# Designing a minibinder against an MPN domain-containing protein

How can a small protein cover an oily patch while accommodating the charges around it? Nonpolar side chains benefit from being buried together, whereas charged ones need water or an oppositely charged partner. This site, on an MPN domain-containing protein from the Terrabacteria group, presented both kinds of surface.

Target sequence: MIILPSDVLADMVDHARQAAPIEACGLLAGTGSTVERIYRLTNVERSPEHFSLDPREQFAAVKDARGRRLEILALYHSHPATPARMSAEDLRLAFTPGIRYVIVSLADPNRPVIKGFSVSNGQPVEEPVLIT

Starting 90-residue binder: NEEIEELFEEIKEFLRELFPDLDDEEEELYEAILDILEKIREELEKSKNKKKRKKLERKLNMLIFALAIKFYNHPDPSLKDIIKLLKKLI

Predicted starting complex, target first:
Amino acid sequence: MIILPSDVLADMVDHARQAAPIEACGLLAGTGSTVERIYRLTNVERSPEHFSLDPREQFAAVKDARGRRLEILALYHSHPATPARMSAEDLRLAFTPGIRYVIVSLADPNRPVIKGFSVSNGQPVEEPVLIT
Amino acid sequence: NEEIEELFEEIKEFLRELFPDLDDEEEELYEAILDILEKIREELEKSKNKKKRKKLERKLNMLIFALAIKFYNHPDPSLKDIIKLLKKLI
């Protein structure tokens, strides 16, 4: 389960819209299941179909979250043209223990779709995303 | 290339921050980590197939994220845990 404040949701969607047609990526930090902070990161591939986190930005974000007594709860990325589903590549790259994956789909730019996932035995498990 | 060199320097710097004081057993594990990283770098530099090279680069990029999470979400990471993560590339 991921508890996502509406202002964080809006920030994440705005990031995805501004980056389109390039995939946006970033981190969500908080306590327990409640997201409290978003870190927009640079997709160093600048690609509509792939993302890679800027190494310096991700270390800085994880260090900043730690200094605030927050944990990284999720890695998010956008699908500018495809549904909010984990691709085969997303699944192969989903080996970081203890986090969730959030996908923002702009397949319909006027109706963003947000889905959360965990990965169990190489398979995506949809997680509830509760907007607050 | 320059992106790969920067990535590996960031990994090494991150590992130095994690483990500033190593005992003798830890030094052996740390050297094993550096050997694995060097083999990965050699594979990336030797690869002429751009598609396979990019797949490996993305996997290494996510491995770096996994390392960051292991260290900062869980304050007592072990060198053996790092070796396990790196072996997923091999």

All structures and binding effects described here were computed, and none was measured.

The binder met the target through helices 1 and 3. In each trial, a script made substitutions in the incumbent, the best design up to that point, and the result was compared with that incumbent.

## 1. E27M and F65H

This pair was predicted to be unfavorable for binding. Binder F65, on helix 3, had occupied a largely nonpolar pocket formed by target L27, L53, Q58, L75, T96 and I99. Histidine hydrogen-bonded to target Q58 but lost L27, suggesting that a smaller, polar ring filled the pocket poorly. Binder position 27 made no lasting contact either way.

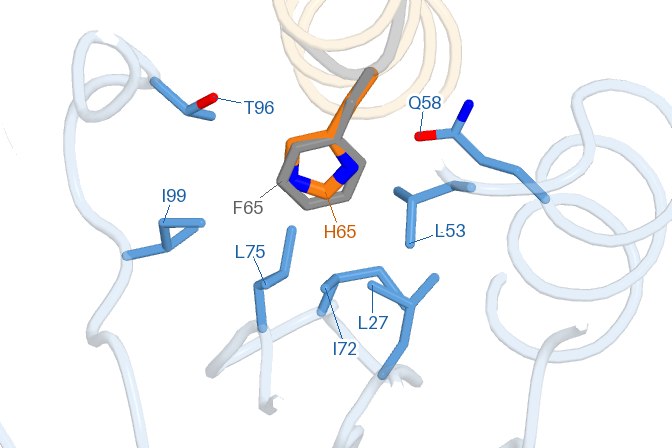
F65H near target L27, Q58 and L75, with the old side chain gray, the new one orange and target residues blue. In every panel, a dashed line is a polar contact in that particular model; the text counts only contacts that most of the models share.

## 2. E3F, A68M, H74S and P77I

With these substitutions, the binder was expected to bind more strongly. On helix 1, binder E3 had lacked a steady partner, whereas F3 lay against target V44, S52 and P55. On helix 3, M68 kept alanine's contacts with target F59 and V62 and added Q58. The two loop substitutions stayed off the interface. Extra nonpolar burial probably helped, although no substitution was tested alone. All four entered the incumbent.

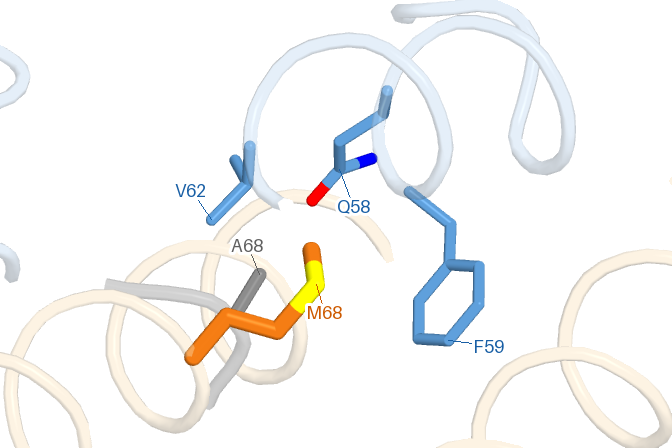
A68M beside target Q58, F59 and V62.

## 3. F3E, E6K, E10A and F65M

These substitutions compromised predicted affinity. Binder M65 retained target Q58 and L75 but lost L27, I72, T96 and I99, as though a flexible chain could not replace the broad ring. Helix 1 also loosened: E3 only grazed target V44, K6 only grazed target P55, and A10 gave up target R56 and F59.

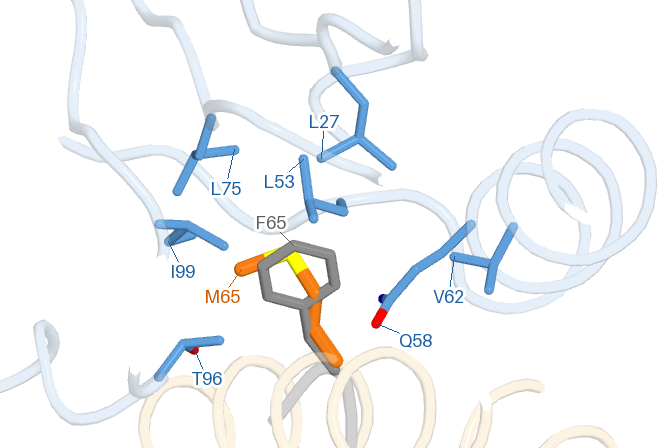
F65M with target L27, Q58, L75, T96 and I99.

## 4. E6Q and E10W

Applied to the incumbent, this pair was predicted to be detrimental. Binder Q6 removed an acid from beside target D54, but also lost contact with target P55. Binder W10 kept target P55 and F59 while losing R56. The lost packing may have outweighed any relief from repulsion.

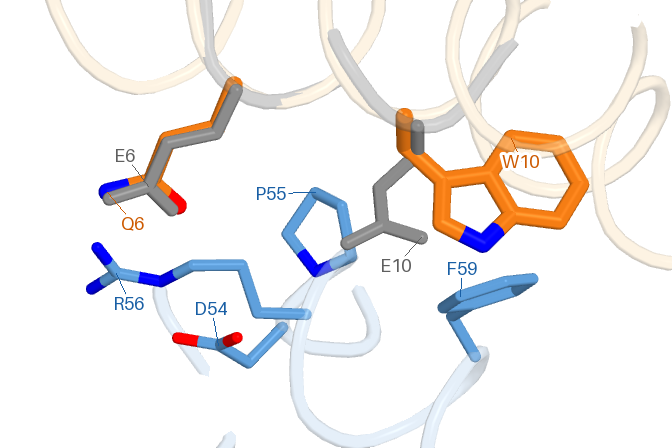
E10W and E6Q near target D54, P55, R56 and F59.

## 5. F3N, E10Y, R58A and I64T

The computed outcome was a large loss of binding. Binder R58, on helix 3, had formed salt bridges with target E45 and E89 and leaned against H50 and L93. Alanine had neither the charge nor the reach to do so. Binder N3 also surrendered most of phenylalanine's packing, while Y10 and T64 kept their predecessors' partners. Positions 58 and 3 were therefore the likeliest causes.

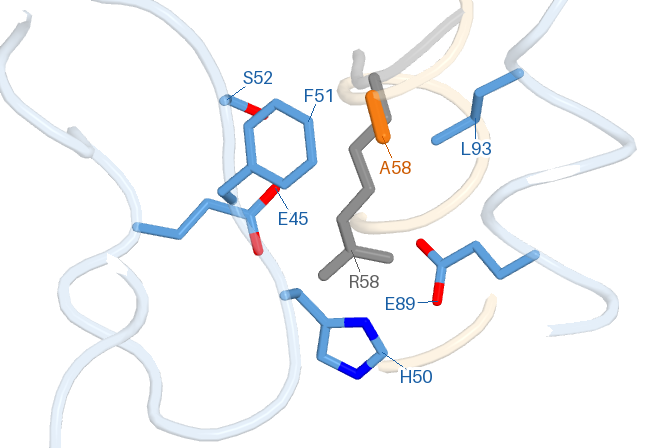
R58A with target E45, H50, E89 and L93.

## 6. E6Y and E17I

Predicted affinity after these substitutions was reduced. Binder Y6 rested on target P55 and R56, but binder F3 lost target S52 and binder E10 lost target R56. Further along helix 1, I17 abolished glutamate's salt bridge with target K63. Either change could have contributed.

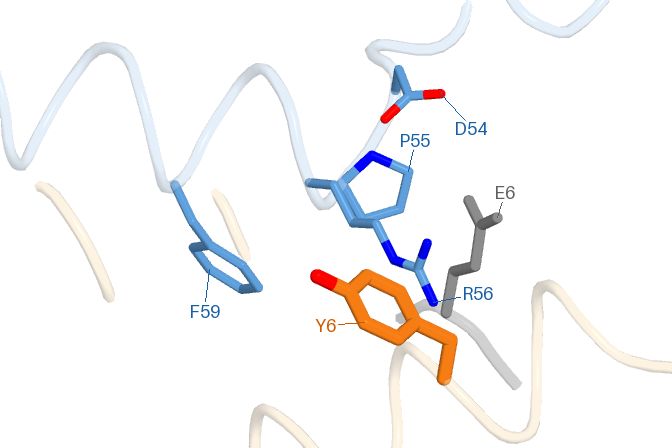
E6Y beside target D54, P55 and R56.

## 7. L7R, E10D, N61F and I64F

This set was predicted to be strongly unfavorable. Binder R7 brought positive charge close to target R56, while D10 formed a salt bridge with that arginine but lost target P55 and F59. On helix 3, F61 forfeited asparagine's hydrogen bond to the backbone of target L53. Binder F61 and F64 reached target V44 and P55, respectively, possibly crowding binder F3, which lost target S52 and P55.

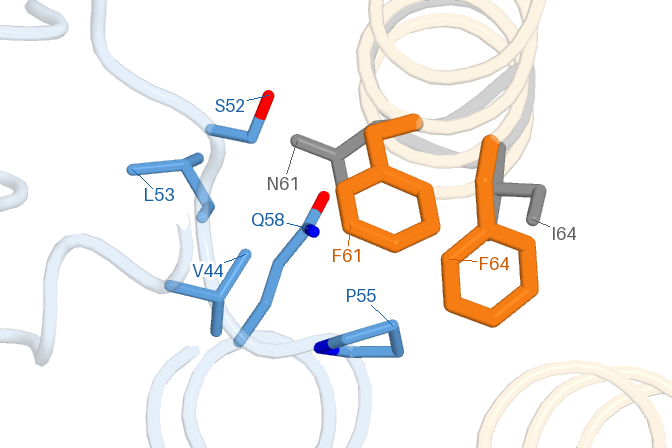
N61F and I64F near target V44, S52, L53, P55 and Q58.

## 8. F3M, N61S, L63A and I64Y

This variant was expected to bind about as strongly as the incumbent. Binder M3 kept only target V44, and S61 lost the hydrogen bond to target L53. In exchange, Y64 settled against target P55 and Q58, and A63 against target F95. Gains may have balanced losses, and the incumbent stayed.

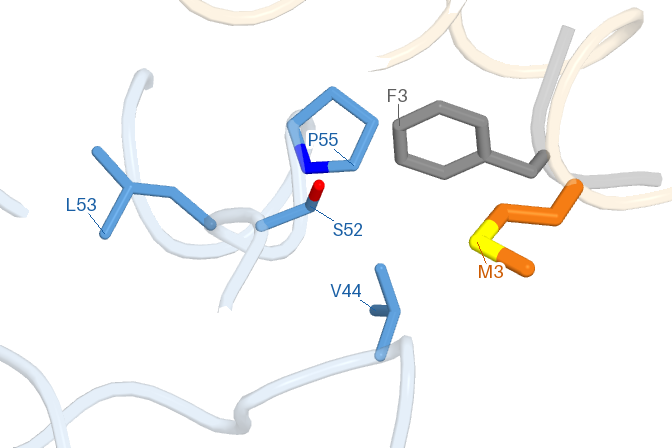
F3M with target V44, S52 and P55.

## 9. E6F, K54Y, R58T and N73V

These substitutions severely compromised predicted affinity. No reliable bound arrangement emerged, so the new contacts could not be read. Binder K54 and N73 had contributed little contact, and E6 had touched target P55. Threonine could not reproduce the salt bridges of binder R58, a plausible but unproven cause.

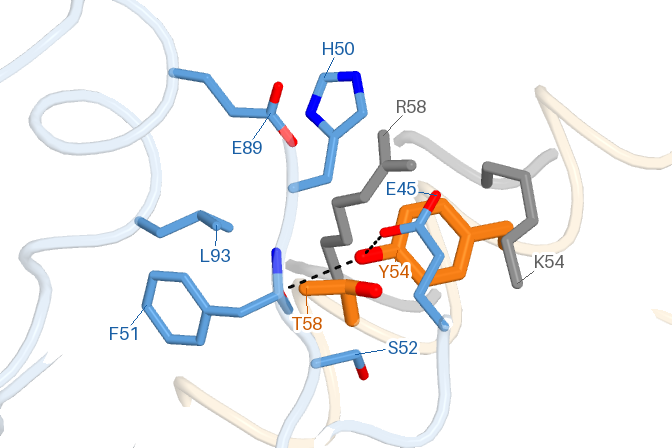
R58T and K54Y with target E45, H50, E89 and L93.

## 10. F3Y and E10W

This pair was predicted to be detrimental to binding. Binder Y3 added just a hydroxyl, yet retained only target V44, losing S52 and P55. Binder W10 touched target P55 and R56 but missed F59. As in trial 4, tryptophan covered less of this patch than glutamate had, perhaps because its rigid rings fitted awkwardly.

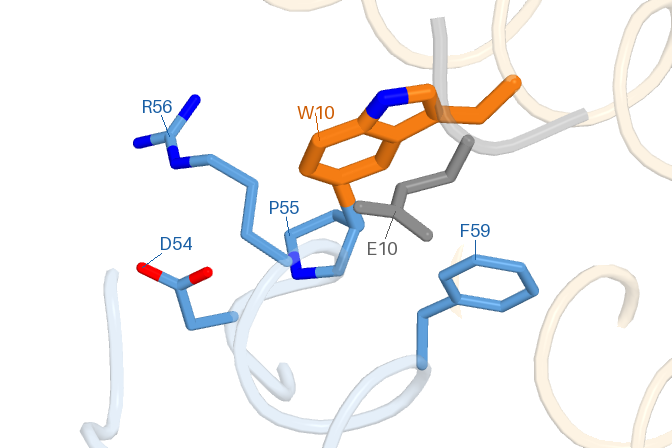
E10W beside target P55, R56 and F59.

## 11. L7I and E17K

The modelled outcome was a loss of binding. Binder K17 replaced the salt bridge to target K63 with a close pairing of positive charges, the most obvious liability. Binder I7 still touched target P55, although its branching may have disturbed its neighbors: binder F3 lost target S52, and binder E10 lost target P55.

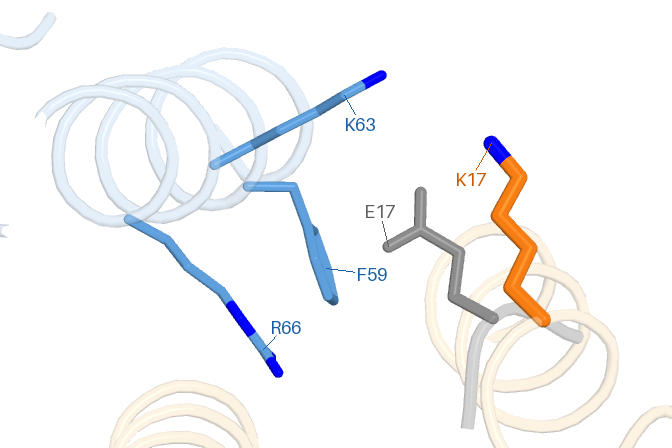
E17K near target F59, K63 and R66.

## 12. E10V and K59E

Predicted affinity after this pair was improved. Binder V10 covered target P55, R56 and F59, as glutamate had, but with a compact nonpolar side chain. Nearby, binder E13 gained a salt bridge to target R56. On helix 3, K59 had lain against target F95, whereas E59 formed a salt bridge with target R92 and touched L93. Better charge pairing plausibly helped, though the two effects were not separated. Both substitutions were carried forward.

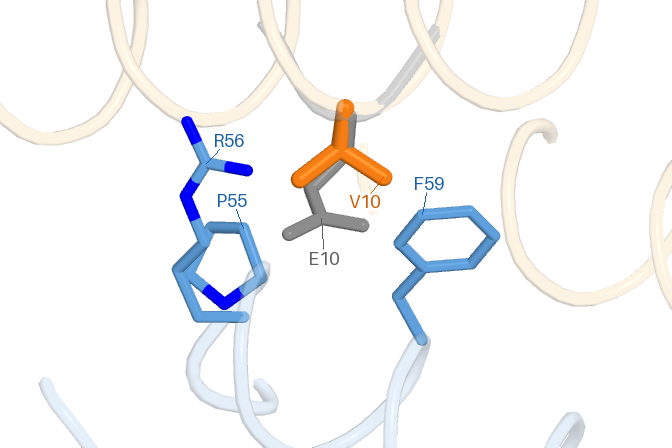
E10V against target P55, R56 and F59.

## 13. E6Y and L60M

These substitutions were predicted to be unfavorable. Binder Y6 replaced a repulsion from target D54 with a hydrogen bond and touched target P55 and R56. Position 60 remained off the interface. Apart from binder N61 losing its packing against target L53, the contacts offered little explanation.

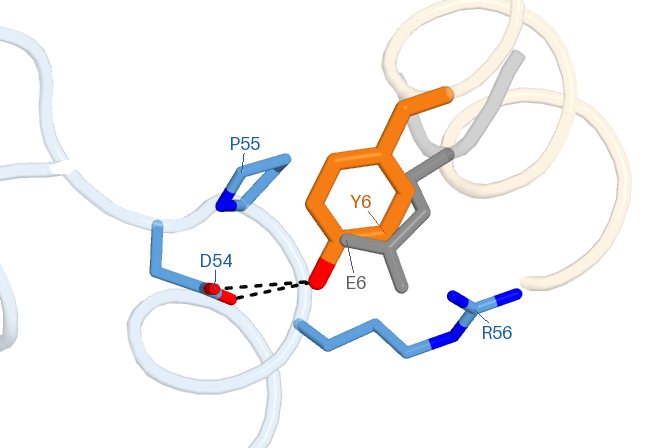
E6Y alongside target D54, P55 and R56.

## 14. E9P, V10L, R58M and A66S

With this set, the binder was expected to bind less strongly. Binder M58 touched target E89 and L93 but could form neither of arginine's salt bridges. Proline at position 9 may have distorted helix 1, where binder E13 lost its link to target R56. Binder L10 kept valine's partners. New interactions, including binder K54 pairing with target E45 and binder S66 hydrogen-bonding to target T96, apparently did not compensate.

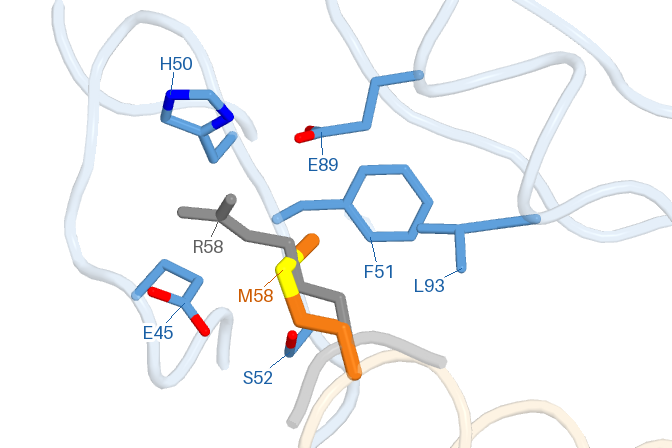
R58M near target E45, H50, E89 and L93.

## 15. L7M, E17I, K55E and I69V

These substitutions spared predicted affinity, and the incumbent stayed. Binder M7 still touched target P55, and V69 still touched target I72 and T96. Binder I17 traded the salt bridge to target K63 for packing on target F59, while E55 removed a repulsion from target R92 but scarcely contacted it. The bridge from position 17 thus seemed dispensable in this combination.

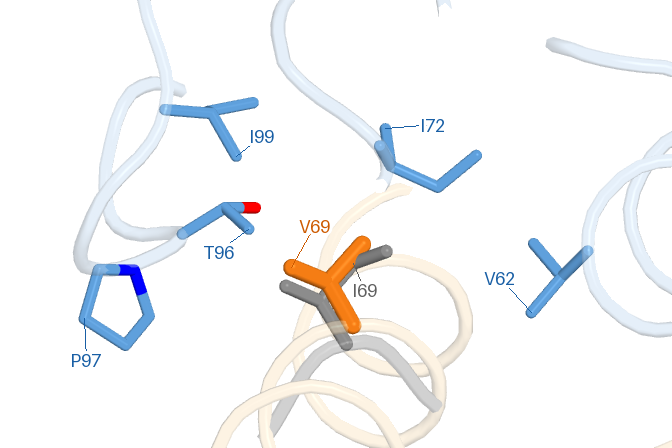
I69V with target I72, T96 and I99.

## 16. L7M, D24K, K55E and L89V

This set was predicted to be neutral for binding and was not kept. Binder M7 again preserved contact with target P55, and positions 24 and 89 stayed away from the target. Binder E55 formed no bridge to target R92, illustrating that opposite charges also need suitable geometry.

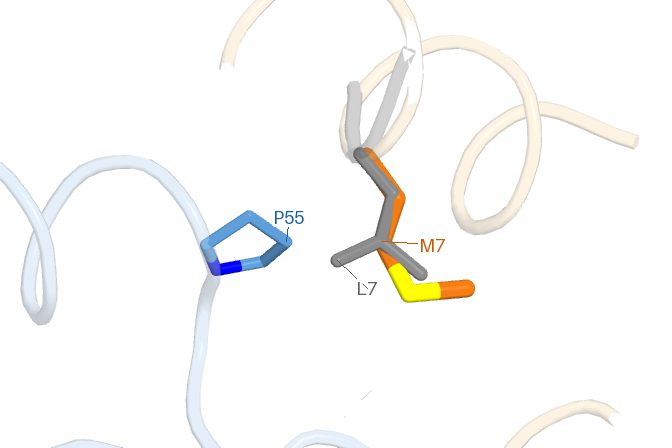
L7M beside target P55.

## 17. F3P, E6D, V10S and F14M

The predicted outcome was a large loss of binding. Binder P3 kept only target V44, and S10 only target P55. Binder M14 still met target F59. Binder D6 gained a salt bridge to target R56, but binder E13 lost its own. Thinning the nonpolar face of helix 1 probably accounted for much of the decline.

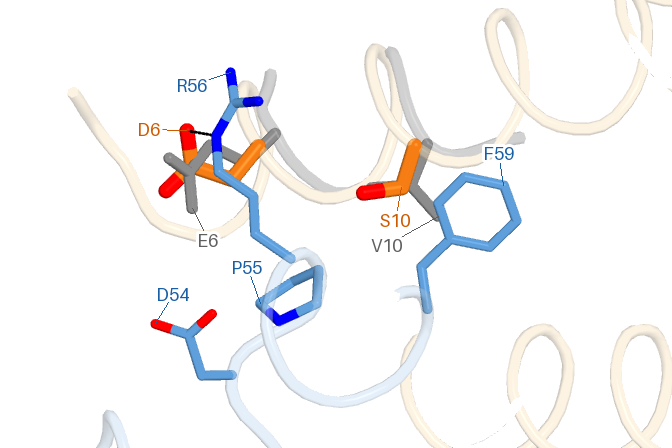
E6D and V10S near target D54, P55, R56 and F59.

## What this target wants from a binder

The best design came from trial 12 and carried E3F, E10V, K59E, A68M, H74S and P77I. It was predicted to bind far better than the starting binder, with a confidently modelled interface.

Final sequence: NEFIEELFEVIKEFLRELFPDLDDEEEELYEAILDILEKIREELEKSKNKKKRKKLERELNMLIFALMIKFYNSPDISLKDIIKLLKKLI

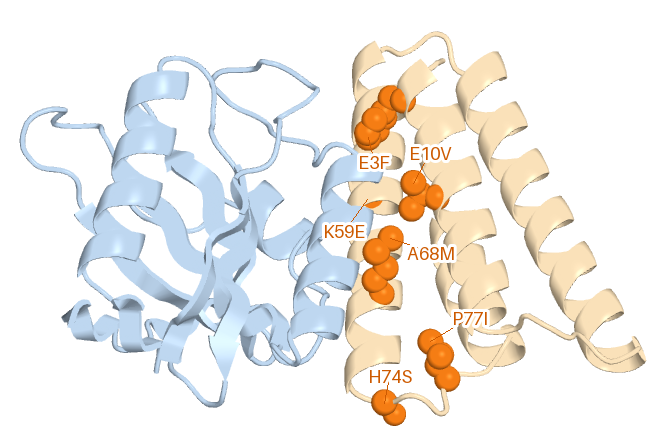
The final complex, with the target pale blue, the binder pale orange and side chains that differ from the start shown as orange spheres.

On binder helix 3, the predictions favored phenylalanine at 65 in the pocket around target L27, L75 and I99, flanked by nonpolar M62, M68 and I69. They also favored arginine at 58 between target E45 and E89, and glutamate at 59 facing target R92.

On binder helix 1, they favored phenylalanine at 3 over target V44, S52 and P55, and compact valine at 10 against target P55, R56 and F59. Binder F14 also covered target F59, while E13 and E17 paired with target R56 and K63.

Because substitutions came in groups, these preferences remain inferences. The predictions argued against removing the charge at binder position 58, replacing the ring at 65, and placing aromatic residues at 6 or 10. They also disfavored short polar residues at 3 and positive charges facing target R56 or K63.